Target, an ACT domain-containing protein from Alphaproteobacteria: MTTFTPRPTTNDNFTSSVHYAVTADAHPGALPRVLELFARRGITPDLVKVSKYRSPAFTDDNLAIDIHVSGLSDQEQDIIRQNLAIQVTVQQVRDEVFIGRQKNRQNSPAKLVS

Starting nanobody: QVQLVESGGGVVQAGGSLRLSCAASGSIAGFDIAAWYRQAPGNVRRLVAAILISSPITNYEDSVRGRFTISRDNAENTVSLQMNSLKPEDTAIYYCNVGDSRNSRYGTASSWGQGTQVTVSS

Predicted starting complex, target first:
């Protein structure tokens, strides 16, 4: 591209993604039930990370389940959050939306994760 | 704050049925989950069934799946729990409450009511 126009870069700028941060009981069924929700909706997550850890209060073990999904509408984002939050083993769900990331815009290449 | 009143409990033989009802006084604006919990003597209160207010999506504790049905009457702003094939193990005080999936805390967003006793005799 040789145009000298001060417009936003077009790499990933129009891509939206959601990060679901799920805190759940370390129950054997917790992770499968969380993941089944995406499978039933025909959604393949971009990334899934799971860590088992002990709560600060030294109670029971917990799971931190981090799920990244691209291409959801606002409605789908809300429905999925609600479906996650209603699960018996899920203690908390946070969702963060990343919209309009300007990937190819000189920005912070060192932040880039492939 | 919202007040929740449970009703419909009673004594029933094993294999029988009961239908619990939950009525809210006050506004439930800001909540999108309604749920039933139960507490047997000497135990903590545990989730039994939950339903989203805006859609027919439900979830159940494994021990009641297929026997209990949670439902909501949008016109009356009430939540019901149909309990079929009751077992002595279902004996407990049953409570309802509401929650907000956007803040993602299962548990309570309001004070607990007195509950309604369900006793299943063998």
């Amino acid at each position: 591209m040789t145009t000298f126009t001060p417009r936003p870069t077009t790499n990933d700028n129009f891509t939206s993604s959601v990060h679901y941060a799920v805190t759940a009981d370390a129950h054997p069924g917790a992770l499968p039930r969380v993941l089944e929700l995406f499978a039933r909706r025909g959604i393949t997550p971009d990334l899934v990370k799971v860590s088992k850890y002990r709560s600060p209060a030294f109670t029971d073990d917990n799971l931190a389940i981090d799920i990244h999904v691209s291409g959801l509408s606002d409605q789908e984002q809300d429905i999925i959050r609600q479906n996650l939050a209603i699960q018996v083993t899920v203690q908390q769900v946070r969702d963060e939306v990343f919209i309009g990331r300007q990937k190819n815009r000189q920005n912070s290449p060192a932040k880039l994760v492939s | 704050q919202v007040q929740l009143v449970e009703s419909g409990g009673g004594v029933v033989q094993a294999g029988g049925s009961l239908r619990l009802s939950c009525a809210a006084s006050g506004s439930i604006a800001g909540f999108d989950i309604a749920a039933w919990y139960r507490q047997a003597p000497g135990n903590v209160r545990r989730l039994v069934a939950a339903i989203l207010i805006s859609s027919p999506i439900t979830n159940y504790e494994d021990s009641v799946r297929g026997r209990f049905t949670i439902s909501r009457d949008n016109a009356e702003n009430t939540v019901s729990l149909q309990m079929n094939s009751l077992k002595p193990e279902d004996t407990a005080i049953y409570y309802c409450n509401v929650g907000d999936s956007r803040n993602s805390r299962y548990g309570t967003a309001s004070s607990w009511g007195q509950g309604t006793q369900v006793t299943v005799s063998s």

The site on the target comprised helical residues R33, D78, R81, Q82, N83, A85 and I86, loop residues H27 and Q87 through V90, and strand residues D25 and Q91 through V93. Numbering is sequential along each chain, with no antibody scheme applied. All structures and binding outcomes here were computational estimates, and none was measured. The starting nanobody could not be placed reliably on the target.

## Trial 1: S54N+I57T

S54N+I57T, in CDR2, was predicted to be advantageous and became the running best. The nanobody now had a defined pose, with T57 grazing target N83 and I86 and N54 making no consistent contact. These sparse contacts did not explain the gain, and neither mutation was tested alone.

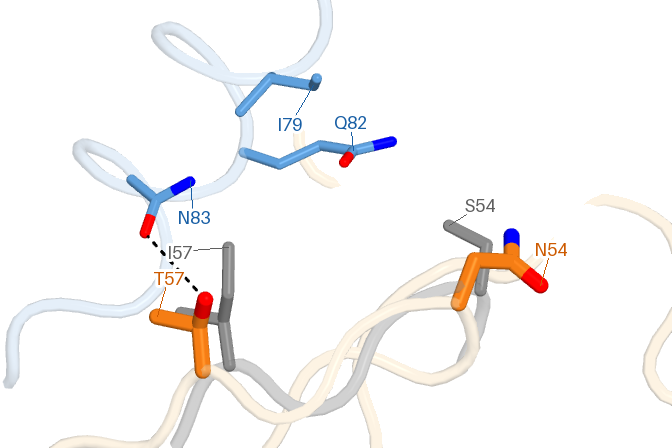
S54N and I57T near target I79, Q82 and N83, with old side chains gray, new ones orange and target residues blue. The close-ups each come from a single predicted structure, whose polar contacts are dashed; the discussion ignores those that don't recur across predictions.

## Trial 2: I33G+Y106S

I33G+Y106S gave a much poorer predicted binder, with no reliable pose. In the running best, I33 (CDR1) and Y106 (CDR3) both rested against target A85, and Y106 hydrogen-bonded to the backbone of A85 and Q87. Shrinking both probably left that patch uncovered, though their shares of the loss were unknown.

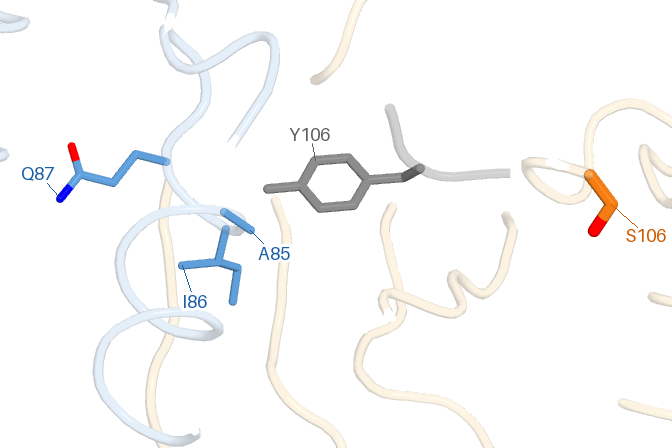
Y106S near target A85, I86 and Q87, with the variant overlaid on the earlier pose.

## Trial 3: N59L

N59L was predicted to be severely damaging. N59, in CDR2, had lain against target I86 and Q87, whereas the leucine variant had no dependable placement. Leucine is similar in size but cannot hydrogen-bond through its side chain, suggesting that this spot needed polarity.

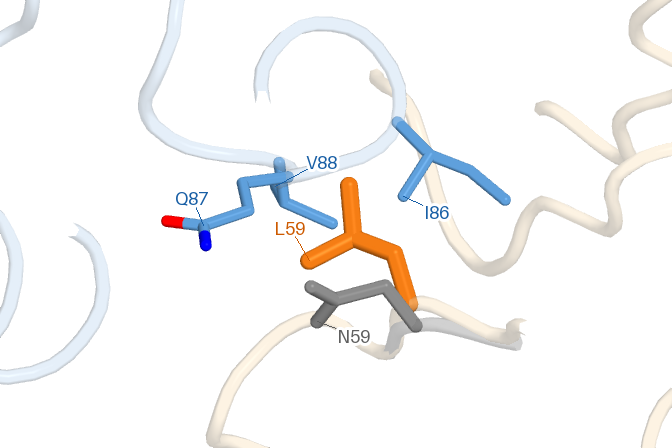
N59L near target I86, Q87 and V88, with the variant overlaid on the earlier pose.

## Trial 4: N59I

N59I also made a far poorer predicted binder. Asparagine's contacts with target I86 and Q87 gave way to an uncertain pose. A second hydrophobic shape faring so badly pointed toward the missing amide as the cause.

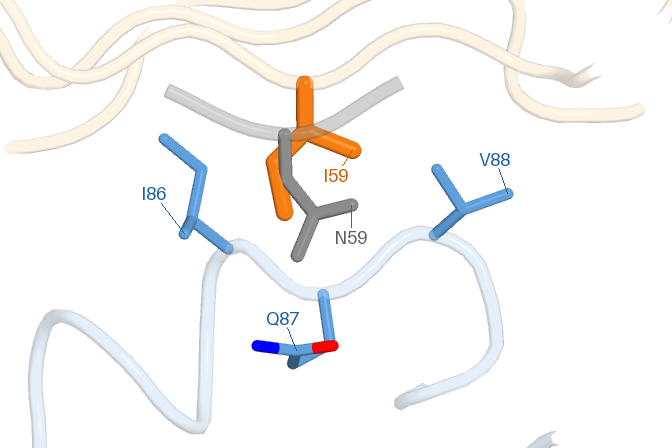
N59I beside target I86, Q87 and V88.

## Trial 5: G99R

G99R was predicted to be strongly advantageous and joined the running best. G99, in CDR3, had made no lasting contact, but R99 hydrogen-bonded to the backbone of target A85, while binder Y106 lost its own bond there. Arginine's long reach and multiple donors plausibly made it a better partner for a backbone carbonyl near the end of a helix.

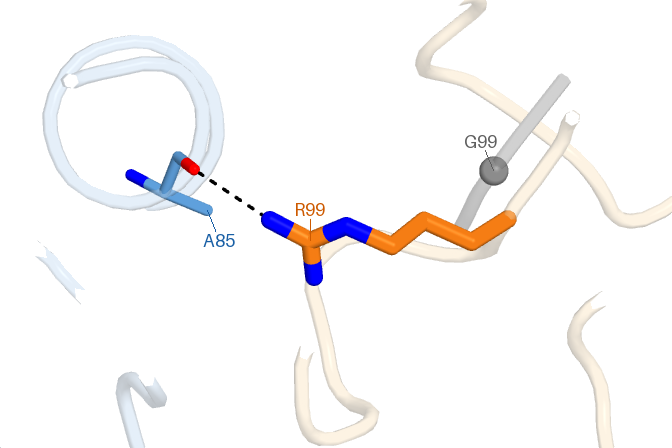
G99R beside target A85.

## Trial 6: I51L+R105A

I51L+R105A yielded a poorer predicted binder. Position 51, in CDR2, only brushed target I86 with either residue. R105, in CDR3, had hydrogen-bonded to the backbone of target Q87, V88 and V90 and paired backbone to backbone with Q91, whereas A105 merely skimmed Q91 and Q92. Binder S101 also lost its packing against target Q82. Removing the arginine's network was the likelier cause, although the mutations came together.

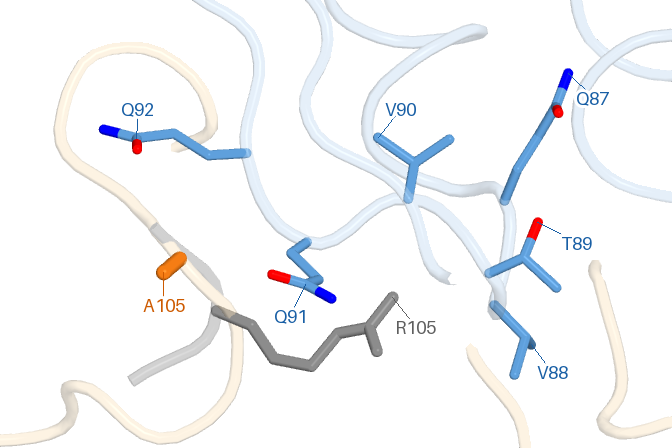
R105A beside target Q87 through Q92.

## Trial 7: D32Q+S101N

D32Q+S101N was predicted to be highly damaging, and the pose became unreliable. D32 (CDR1) and S101 (CDR3) had both pressed against target Q82, with S101 also hydrogen-bonding to R81. Both replacements were larger, so either might have crowded the helix.

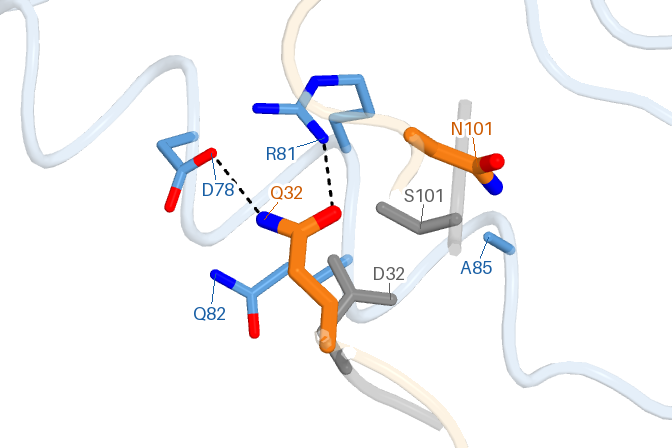
D32Q and S101N near target D78, R81, Q82 and A85.

## Trial 8: N59F

With N59F, the nanobody was a much poorer predicted binder and lacked a trustworthy pose. In the running best, N59 now hydrogen-bonded to the backbone of target V88 as well as contacting I86 and Q87. Like leucine and isoleucine, phenylalanine had no side-chain group for such a bond, and it added bulk.

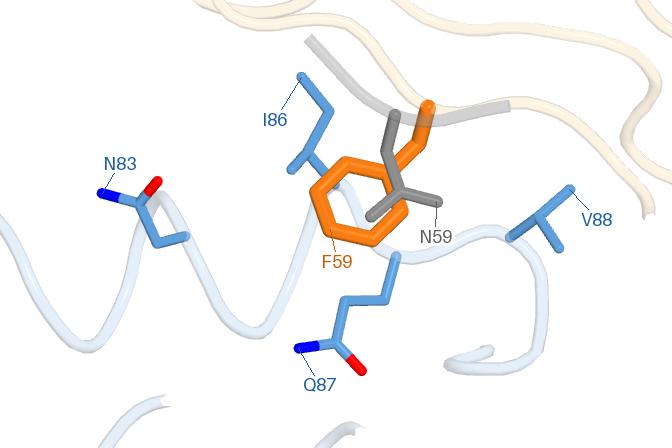
N59F near target N83, I86, Q87 and V88.

## Trial 9: R99F

R99F was predicted to be damaging. The hydrogen bond to the target A85 backbone disappeared, and F99 found no stable partner. The pose shifted, costing binder T57 its contact with target I86 and binder R102 its salt bridge to target D78. Size alone apparently could not replace arginine's donors.

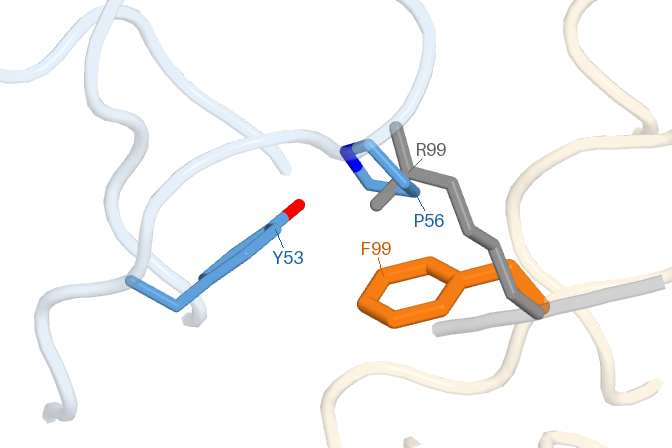
R99F with target Y53 and P56, with the old binder overlaid on the new pose.

## Trial 10: D32T+S101I

D32T+S101I produced a far poorer predicted binder that could not be placed with confidence. The original pair had contacted target Q82, and isoleucine lacked the hydroxyl that let S101 bond to target R81. Both new residues also branch close to the backbone, which may have fitted badly against the helix, but their effects could not be separated.

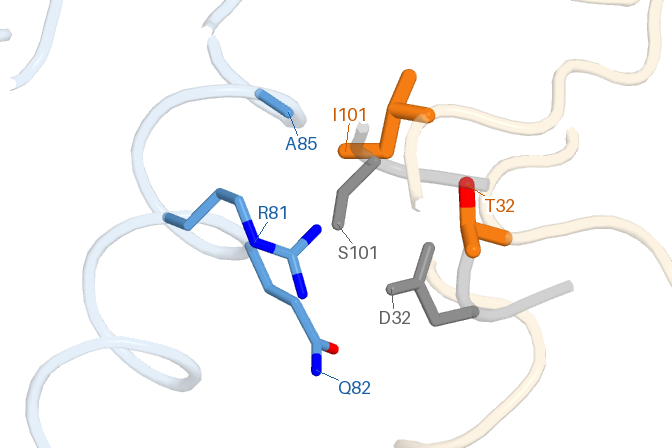
D32T and S101I near target R81, Q82 and A85.

## Trial 11: L52P+R99K

L52P+R99K was predicted to be very damaging, leaving no credible pose. L52, in CDR2, had nestled against target Q82 and I86, and R99 had bonded to the A85 backbone. Proline may have distorted CDR2, while lysine kept the charge but offered less reach and fewer donors. The pairing left open whether lysine alone would be tolerated.

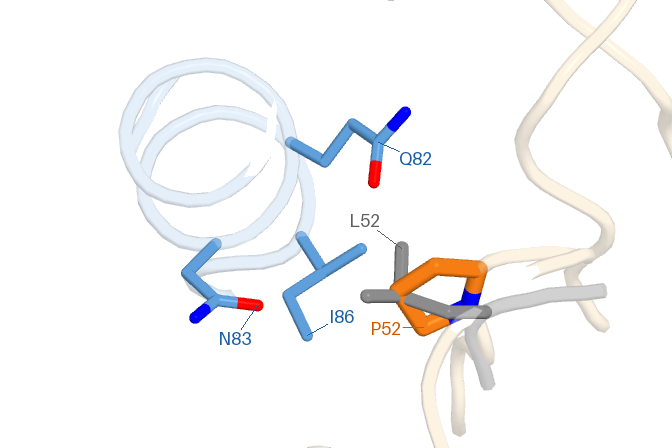
L52P near target Q82, N83 and I86.

## Trial 12: L52Y

L52Y made a much poorer predicted binder. Y52 kept leucine's contacts with target Q82 and I86 and added a hydrogen bond to the Q82 backbone. Binder R99, S101 and R102 also gained bonds to target Q91, V93 and R94, respectively. However, binder D32 and S101 lost their packing against Q82, and N59 lost its against Q87. The larger ring seemingly displaced the nanobody, and the new bonds did not compensate.

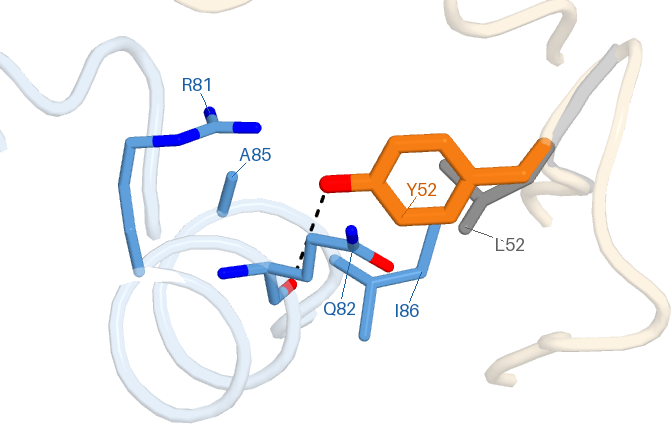
L52Y near target R81, Q82, A85 and I86, with the old binder overlaid on the new pose.

## Trial 13: S104R

The prediction for S104R was that it was heavily damaging. S104, in CDR3, had sat snugly against target Q92, which R104 only grazed, and binder D32 lost its packing against target Q82. Arginine was probably too large for this close approach to the strand.

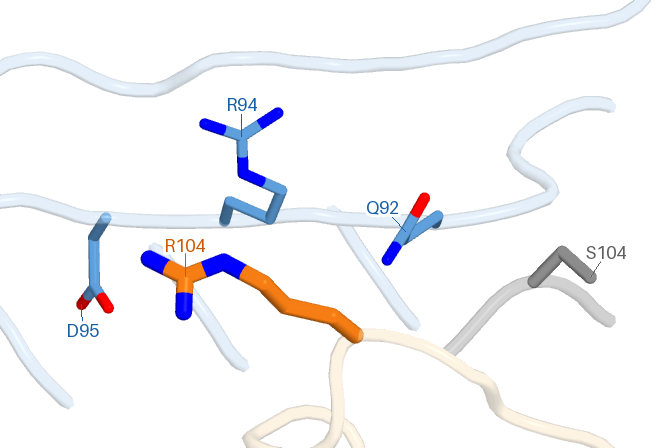
S104R near target Q92, R94 and D95, with the old binder overlaid on the new pose.

## Trial 14: N59I

N59I, this time with R99 present, again gave a far poorer predicted binder. The contacts with target I86 and Q87 and the bond to the V88 backbone were replaced by an unresolved pose. The apparent need for a polar residue at 59 thus held in both backgrounds.

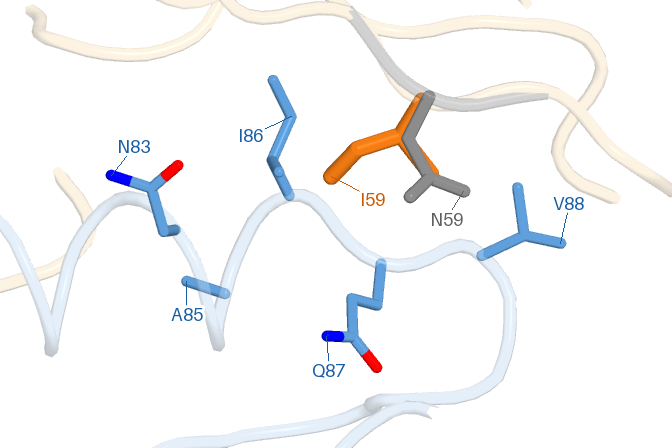
N59I near target N83 and A85 through V88, with the variant overlaid on the earlier pose.

## Trial 15: R105G

R105G was predicted to be severely damaging. G105 retained the backbone pairing with target Q91 but lost arginine's bonds to the Q87, V88 and V90 backbone, and binder R102 lost its salt bridge to target D78. This single mutation supported the importance of the side chain suggested by trial 6. Glycine's flexibility may have added to the cost.

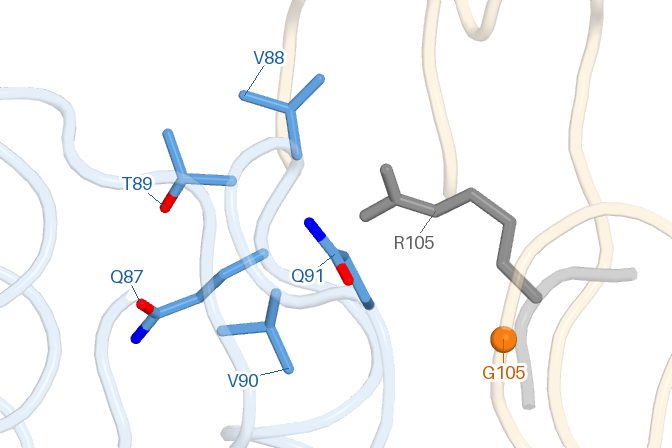
R105G beside target Q87 through Q91.

## Trial 16: D32N

D32N gave a much better predicted binder and became the running best. N32 lay against target Q82 just as aspartate had. Elsewhere, binder I33 gained contact with target I86 and binder R105 formed a salt bridge to target D25, while the R102 bridge to D78 was lost. Removing a charge without changing shape may have let the interface settle more favorably. The earlier glutamine and threonine also removed that charge, but they altered the shape and came with mutations at 101.

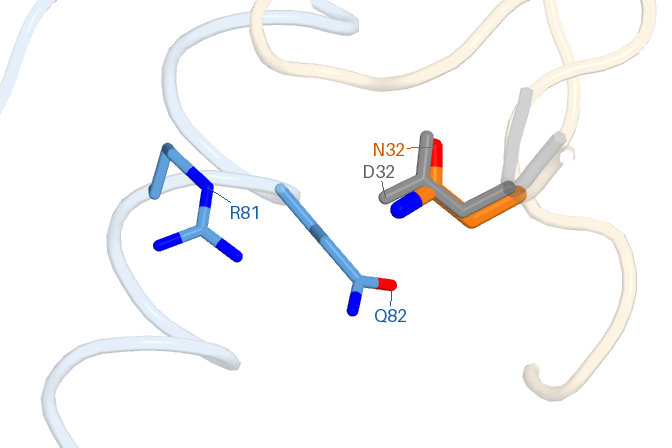
D32N near target R81 and Q82.

## What the predictions favored

The best design overall carried D32N+S54N+I57T+G99R and was a far better predicted binder than the start, with a confidently modelled interface.

Final nanobody: QVQLVESGGGVVQAGGSLRLSCAASGSIAGFNIAAWYRQAPGNVRRLVAAILINSPTTNYEDSVRGRFTISRDNAENTVSLQMNSLKPEDTAIYYCNVRDSRNSRYGTASSWGQGTQVTVSS

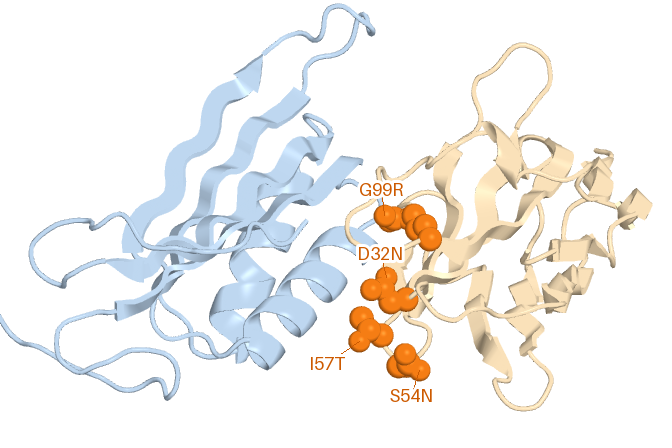
The final complex, with the target pale blue, the binder pale orange and side chains differing from the start as orange spheres.

The predictions favored a close fit around target Q82, A85 and I86. Binder I33, A50, L52 and T57 surrounded I86 with small or aliphatic side chains, while neutral N32 and compact S101 met Q82, the serine also bonding to R81. In the framework, L47 covered target V88, and D62 formed a hydrogen bond to H27 and a salt bridge to R33, although neither position was varied.

They also favored hydrogen bonds to the target's exposed backbone: arginine at binder 99 for A85, asparagine at 59 for V88, and arginine at 105 for V88 and Q91, with a salt bridge to D25 besides. The R102 bridge to target D78 appeared dispensable. Binder R102 and R65 ended near like charges on target R81 and R33, and relieving those was not tested.

The changes to avoid, by these predictions, were hydrophobic residues at binder 59, phenylalanine at 99, truncation at 105, and extra bulk at 52 or 104. Shrinking 33 and 106 or enlarging 101 was also disfavored, though only in paired mutations.